# Nanobody design against a DUF3088 family protein

The target is a DUF3088 family protein from Permianibacter: MERETLFLLSPNFADTKVGPIPFFCIHCAAVEGMLSYFPELQQLLEVKRIAFPRPRPEVIAVLGEAHQSCPVLAVAKPHPGAQHLLKQSTETGNYFVAGPEAIAAYLAIVYGIAAAHPKMP

The starting nanobody, numbered sequentially along its chain: QVQLQESGGGLVQAGGSLRLSCAASEHDDSIYVVGWFRQAPGKEREFVAAIFLRVDSTYYADSVKGRFTISRDNAKRTQYLQMSSLKPEDTAVYYCAAKSGITAFVNPNYYDYWGQGTQVTVSS

Computed backbone of the complex, before any changes:
């Protein structure tokens, strides 16, 4: 993996088990906001926007069947300063960061963007 | 503070190769990006390439992509710009620079540390 890969759900998806209206993932939207604030990330990350329904083949290929939740960042090379944020797929051996708060912290440590403020301003 | 020193410039025929070096005087964990810029006479400094130290990723300006490769030797605190298939339009003073964070990494005004520059001249 040459570039670290960020998997996000595309908005306006159906989930008829919840309701007949379109939905978006609020946690993926938070990560989309980070890409909007720091557009250089789009030059350095592989950003893949995928469909909501499982199975999610692009995520499975990198992280295995057990780790399909989005947002998720597949990590190319573990950085010692970010080790506390990393999980590892036993199926693929690849490292990853799951969820918007951990992804924000990882991006601040490894890419040097601004850190997420710990409190609502 | 960190001081940067370029070396390896010179005169080369079109189609030739050169390897530039950028040596840092000390280790600085706050540096995220080492960038290469160049400036031809009468022109503004332009972005050439960058290496992102914490992810070992590289990024190249379109004009050099496929011809230039940036690499590093952490033990020597040195970054390299391997230039191949050189063209007369590559003639410039080449600078290495360093910054914290990735914001505006193509913009020379956002770099905190600069080398003195090394001349590259590509003859027809």
């Amino acid at each position: 993996m040459e570039r670290e890969t960020l998997f996000l759900l595309s908005p306006n998806f159906a989930d008829t088990k919840v309701g007949p209206i379109p939905f978006f993932c609020i946690h993926c939207a938070a990560v989309e906001g980070m890409l909007s604030y720091f557009p250089e990330l789009q030059q350095l990350l592989e950003v893949k926007r995928i469909a909501f329904p499982r199975p999610r083949p692009e995520v499975i290929a990198v992280l295995g069947e057990a780790h399909q939740s989005c947002p998720v960042l597949a990590v190319a090379k573990p950085h010692p300063g970010a080790q506390h944020l990393l999980k590892q797929s036993t199926e693929t051996g690849n490292y990853f960061v799951a969820g918007p708060e951990a992804i924000a912290a990882y991006l601040a440590i490894v890419y040097g963007i601004a850190a997420a403020h710990p409190k609502m301003p | 503070q960190v001081q940067l020193q370029e070396s390896g410039g010179g005169l080369v025929q079109a189609g030739g190769s050169l390897r530039l070096s950028c040596a840092a005087s000390e280790h600085d964990d706050s540096i995220y990006v080492v960038g290469w810029f160049r400036q031809a006479p009468g022109k503004e400094r332009e972005f050439v390439a960058a290496i992102f130290l914490r992810v070992d990723s590289t990024y190249y300006a379109d004009s050099v992509k496929g011809r230039f490769t940036i690499s590093r030797d952490n033990a020597k605190r040195t970054q390299y710009l391997q230039m191949s298939s050189l063209k007369p339009e590559d003639t410039a003073v080449y600078y290495c620079a360093a910054k914290s964070g990735i914001t505006a990494f193509v913009n020379p005004n956002y770099y905190d540390y600069w080398g003195q520059g090394t001349q590259v001249t590509v003859s027809s």

All structures and all effects of sequence changes here are computed predictions, not measurements.

## CDR2, CDR3 and the target helix around Q43

Taken alone, the Y59F variant is predicted to bind about as tightly as the starting design. In CDR2, either ring rests against target Q43, which suggests that the hydroxyl adds little at this stage. The starting sequence remains the working design, with Y59 intact.

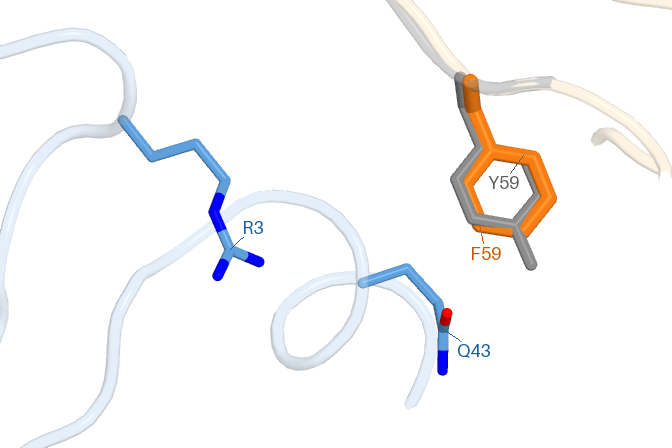
Y59F beside target R3 and Q43, with the old side chain in gray, the new one in orange and target residues in blue. The close-ups each come from a single predicted structure, whose polar contacts are dashed; some don't hold up in repeat predictions, and the text doesn't count them.

With Y59R and A104I, the binder likely ranks far below the working design. The model cannot place it reliably. Previously, Y59 lay against target Q43 and the backbone of A104, in CDR3, hydrogen-bonded to target E40. Trading a ring for a flexible charge could be responsible, as could adding bulk beside that bond. Neither edit is kept.

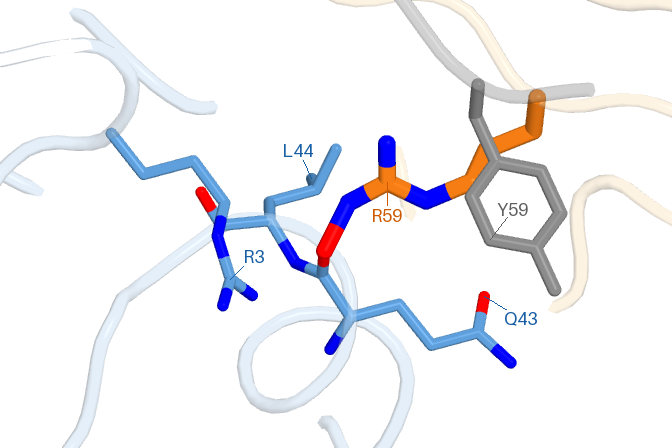
Y59R with target R3, Q43 and L44.

If S57I were made, binding would be expected to improve. The small polar serine in CDR2 only grazes target E2, whereas isoleucine reaches target R3 and L44. Nonpolar contact with the leucine and the arginine's aliphatic stem plausibly outweighs the packing lost between binder I102 and target Y111, and between binder F105 and target Q43. S57I enters the working design.

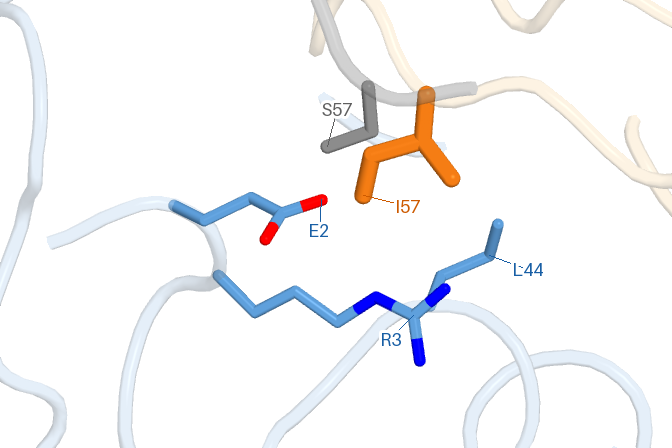
S57I with target E2, R3 and L44.

Relative to the working design, A104G is predicted to favor complex formation. The backbone hydrogen bond to target E40 survives, and nearby binder I102 gains a backbone bond with target G112. Glycine allows conformations that alanine resists, so it may let CDR3 settle more comfortably. The edit is carried forward.

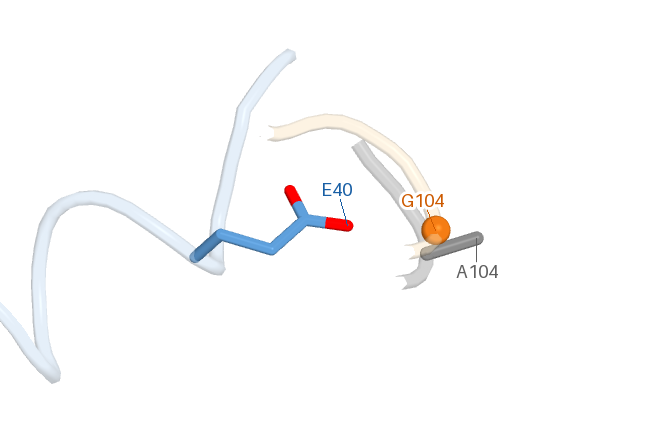
A104G beside target E40.

Carrying F52T and S100G, the binder is expected to bind better than the working design. In CDR2, threonine gives up most of the phenylalanine's contact with target L44, while position 100 in CDR3 makes no lasting contact as either residue. Elsewhere, binder V55 gains contact with target V110, binder D56 forms a salt bridge with target K77, and the backbone of binder T58 bonds to target R3. Binder Y32 loses packing against target I109, and the I102 bond to target G112 disappears. Smaller residues may let the loops reseat, though this variant cannot separate the edits. Both are kept.

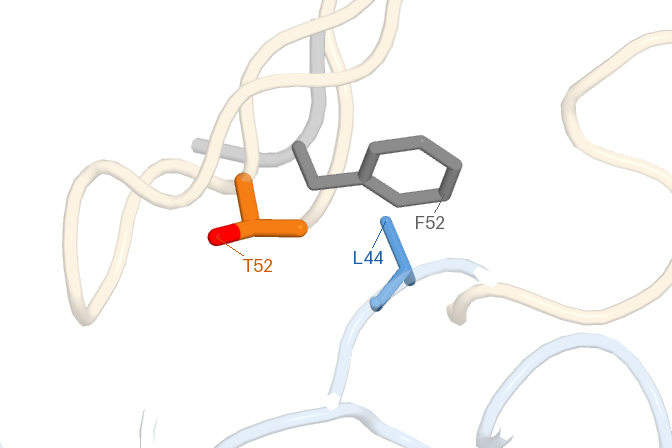
F52T beside target L44.

## The target stretch from I109 to I113

Taken alone, the R54L variant is predicted to bind much less tightly than the working design. Leucine preserves this CDR2 position's contact with target H79 and V110, but cannot supply arginine's hydrogen bond to the backbone of target I109. That polar anchor appears to matter, so R54 stays.

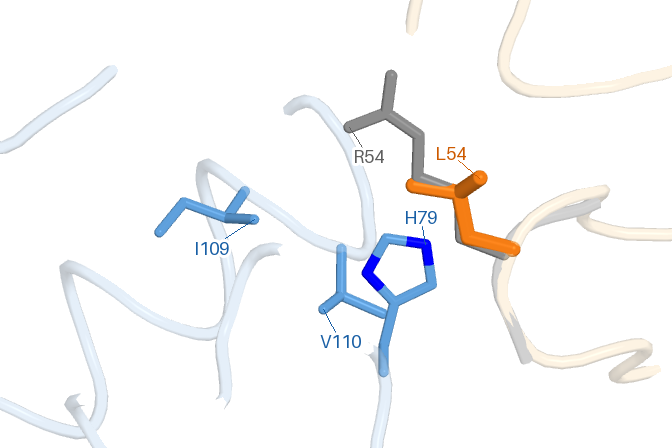
R54L with target H79, I109 and V110.

With Y32F and I102P, the binder likely ranks below the working design. In CDR1, F32 still lies along target V110, Y111 and G112, but loses the hydrogen bond to the I109 backbone. In CDR3, I102 contacts target E40, L41, L44, Y111 and I113 and bonds backbone to backbone with Y111. Proline, which has no amide hydrogen to donate, retains only the I113 contact. That broader loss makes I102P the likelier cause, although it is not isolated. Both edits are dropped.

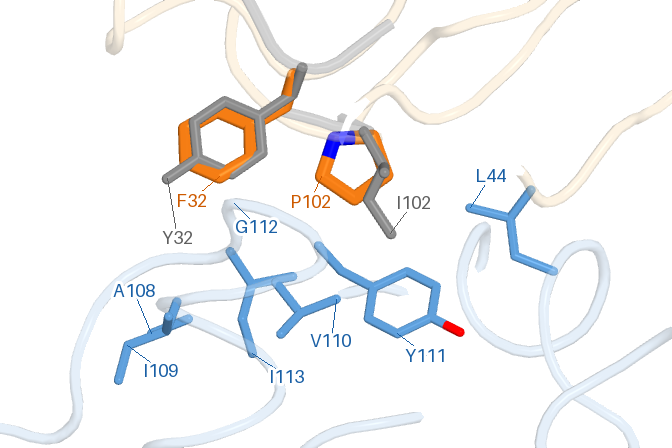
I102P and Y32F with target L44 and the stretch from A108 to I113.

If Y32L and F105Y were made, predicted binding would be severely compromised. No dependable bound arrangement emerges. Leucine removes the ring and hydroxyl that engaged target I109 to G112, while tyrosine adds a polar group to the CDR3 ring that sat against target E40, Q43 and L44. Either could be costly, and the working design is unchanged.

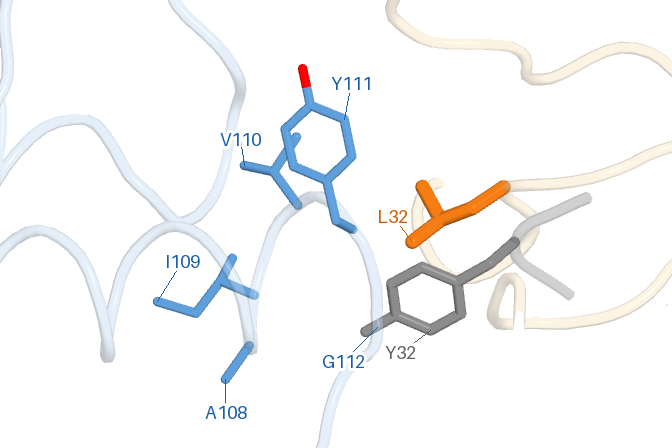
Y32L beside target residues A108 to G112.

## CDR2 near the target's N terminus

Relative to the working design, I57Y is predicted to strongly disfavor complex formation. Tyrosine spreads across target E2, R3 and E4 and hydrogen-bonds to the E4 backbone. However, it leaves target L44, and binder D56 loses its salt bridge to target K77. The large ring may displace CDR2, so new contacts need not mean a better fit. I57 stays.

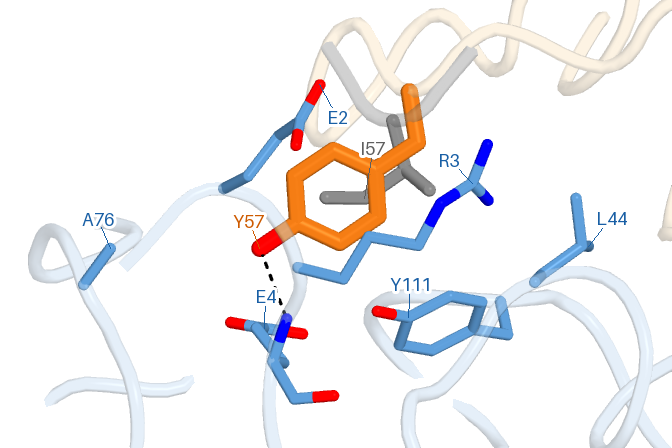
I57Y with target E2, R3, E4, L44, A76 and Y111.

Carrying V55E, the binder is expected to bind far worse than the working design. Its position on the target becomes uncertain. Valine fits against target E4, V110 and Y111, so glutamate would put a negative charge beside both an acid and nonpolar groups. Repulsion and the cost of shedding water are plausible explanations. V55 is retained.

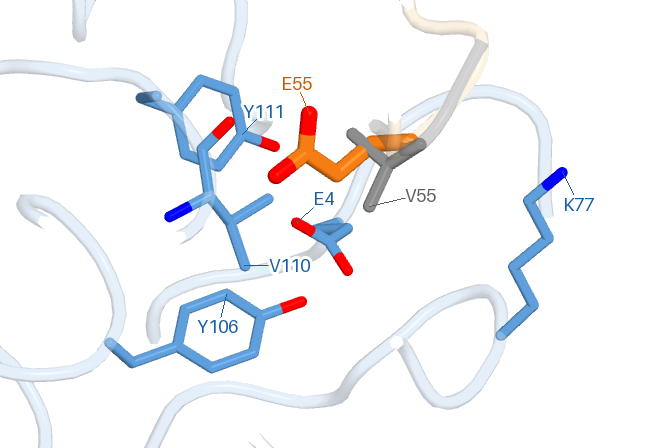
V55E, laid onto the earlier design's pose, with target E4, K77, Y106, V110 and Y111.

## Around the target's Y111 and L44

Taken together, Y32L and T103V are predicted to give tighter binding than the working design. L32 merely brushes target I109 to G112, without tyrosine's hydrogen bond, and V103 in CDR3 skims target F38 and E40 as threonine did. Binder Y59 gains contact with target L44, while binder V55 loses target Y111. These contacts do not readily explain the gain. Both edits are kept. Since Y32L is tolerated here, F105Y becomes the stronger suspect in their earlier pairing, unless T103V compensates.

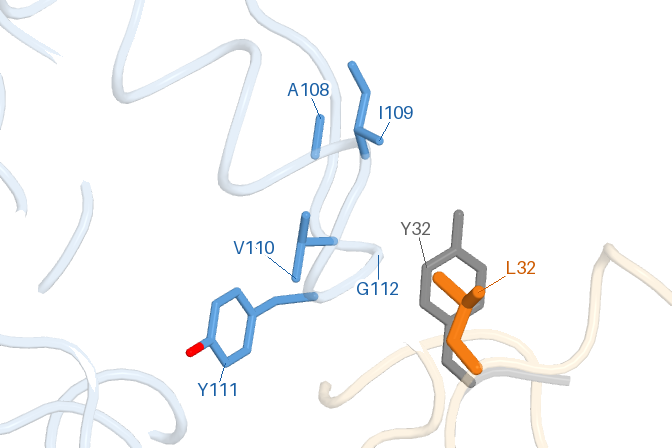
Y32L with target residues A108 to G112.

With L32N and T52L, the binder likely ranks below the working design. N32 adds a hydrogen bond to the backbone of target V110. T52 by now rests against target Y111, and leucine extends that contact to L44. Meanwhile, binder I57 shifts from target L44 to Y111, and binder V55 loses target E4. A larger residue at 52 may crowd its neighbors, though N32 could also contribute. Neither edit is adopted.

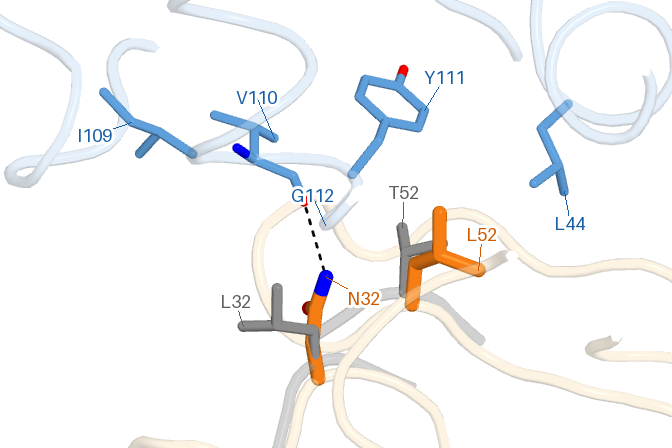
L32N and T52L with target L44 and residues I109 to G112.

If T58I and Y59K were made, binding would be expected to suffer. Position 58 loses its backbone bond to target R3. Y59, which now hydrogen-bonds to target Q43 and lies against Q43 and L44, becomes a lysine that hardly reaches either. Both CDR2 positions lose their hold, so either edit could account for the decline. T58 and Y59 remain.

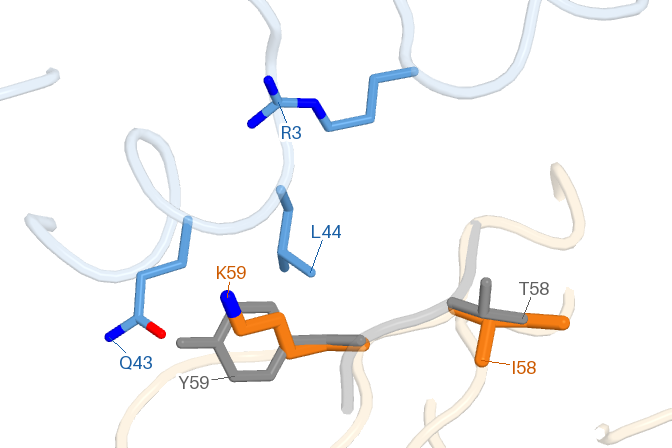
T58I and Y59K with target R3, Q43 and L44.

Relative to the working design, V55L with V103I is predicted to strongly disfavor complex formation. Both larger side chains touch more of the target: L55 adds K77 and Y111 to valine's E4 and V110, and I103 presses against F38 and I113. Yet the salt bridge between binder D56 and target K77 disappears. Extra bulk at either site may disturb the fit, and both edits are discarded.

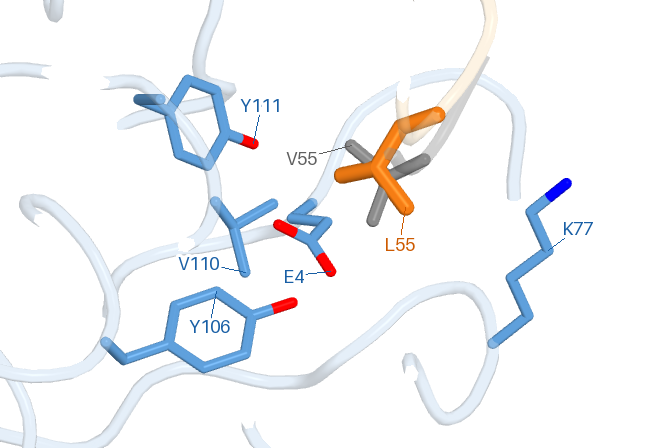
V55L with target E4, K77, Y106, V110 and Y111.

## Loop positions facing the target's E40, H79 and L44

Carrying G104D, the binder is expected to bind worse than the working design. The backbone bond to target E40 persists, but aspartate brings a negative charge close to that glutamate. Repulsion, perhaps with the loss of glycine's flexibility, seems to outweigh the contact binder V55 regains with target Y111. G104 stays.

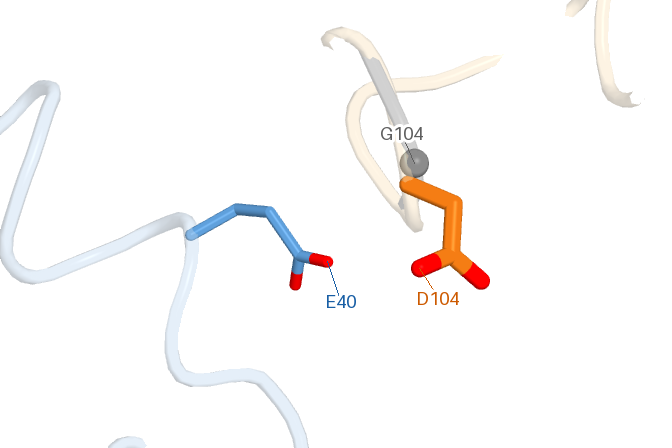
G104D beside target E40.

Taken together, R54I and G101D are predicted to give much weaker binding than the working design. Like leucine before it, I54 keeps target H79 and V110 but forfeits the bond to the I109 backbone. In CDR3, D101 meets target G112, which glycine only grazed, and binder Y59 loses target L44. The result agrees with a need for arginine at 54, though the added acid may share responsibility. Neither edit is kept.

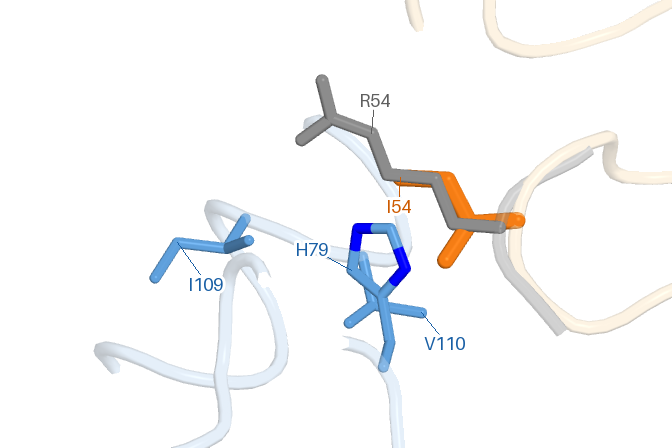
R54I with target H79, I109 and V110.

With L32K and T52R, the binder likely ranks far below the working design. The model finds no convincing way to seat it. Long, positively charged side chains replace a leucine skimming target I109 to G112 and a threonine against target Y111. This largely nonpolar surface may accommodate them poorly, but their effects cannot be separated. Both are dropped.

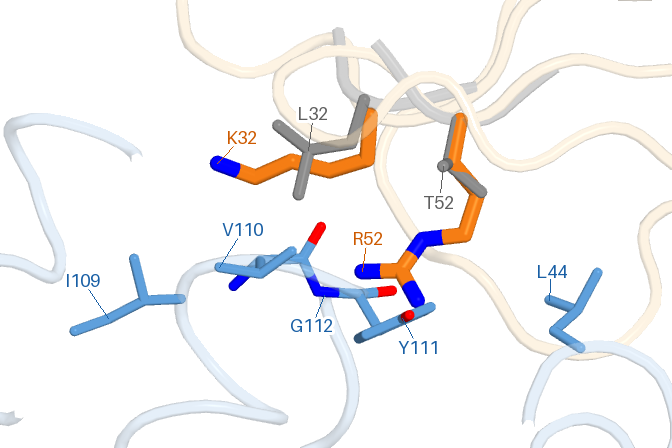
T52R and L32K, laid onto the earlier design's pose, with target L44 and residues I109 to G112.

If T52F were made, restoring the original residue, predicted binding would be compromised. The ring contacts target L44 in place of Y111, and binder V55 trades target E4 for Y111. This isolated edit supports the inference that a small residue at 52 helps CDR2 sit well, and that F52T contributed to the earlier gain. T52 stays.

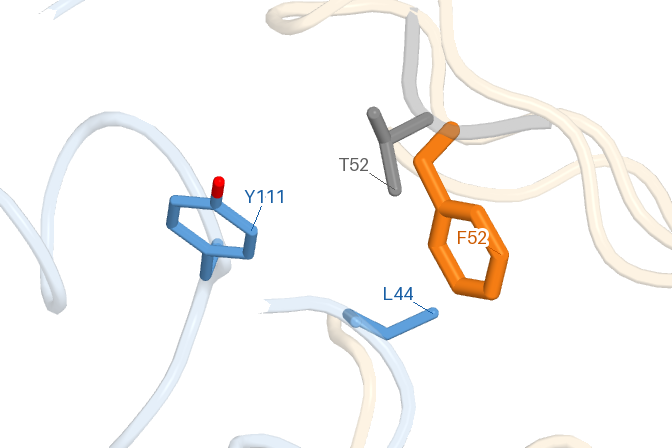
T52F with target L44 and Y111.

## The complete interface

The best design overall carries Y32L, F52T, S57I, S100G, T103V and A104G. It has a confidently modelled interface and is predicted to bind far better than the starting nanobody.

Its sequence is: QVQLQESGGGLVQAGGSLRLSCAASEHDDSILVVGWFRQAPGKEREFVAAITLRVDITYYADSVKGRFTISRDNAKRTQYLQMSSLKPEDTAVYYCAAKGGIVGFVNPNYYDYWGQGTQVTVSS

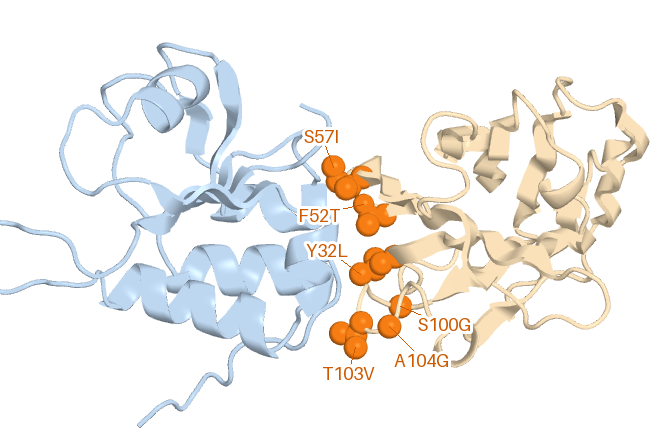
The final complex, with the target in pale blue, the binder in pale orange and side chains that differ from the start as orange spheres.

For this target, the predictions favor an interface carried by CDR2 and CDR3. In CDR2, they favor arginine at 54 to bond with the target's I109 backbone, compact nonpolar V55 against target E4 and V110, and acidic D56 paired with target K77. Medium-sized, nonpolar I57 suits target R3 and L44, and small T52 suits target Y111. The T58 backbone holds target R3, while an aromatic ring at 59 covers target Q43.

In CDR3, the favored arrangement has I102 against target L41, L44, Y111 and I113 with its backbone free to hydrogen-bond, glycine at 104 beside target E40, and phenylalanine at 105 along the same helix. L32, G100 and V103 belong to the best design, but their individual value is unresolved.

The predictions argue against acids at binder positions 55 and 104, aromatic bulk at 52 and 57, and purely nonpolar replacements for R54. With less certainty, because these edits came in pairs, they also discourage proline at 102, tyrosine at 105, larger residues at 55 or 103, and positive charges at 32, 52 or 59.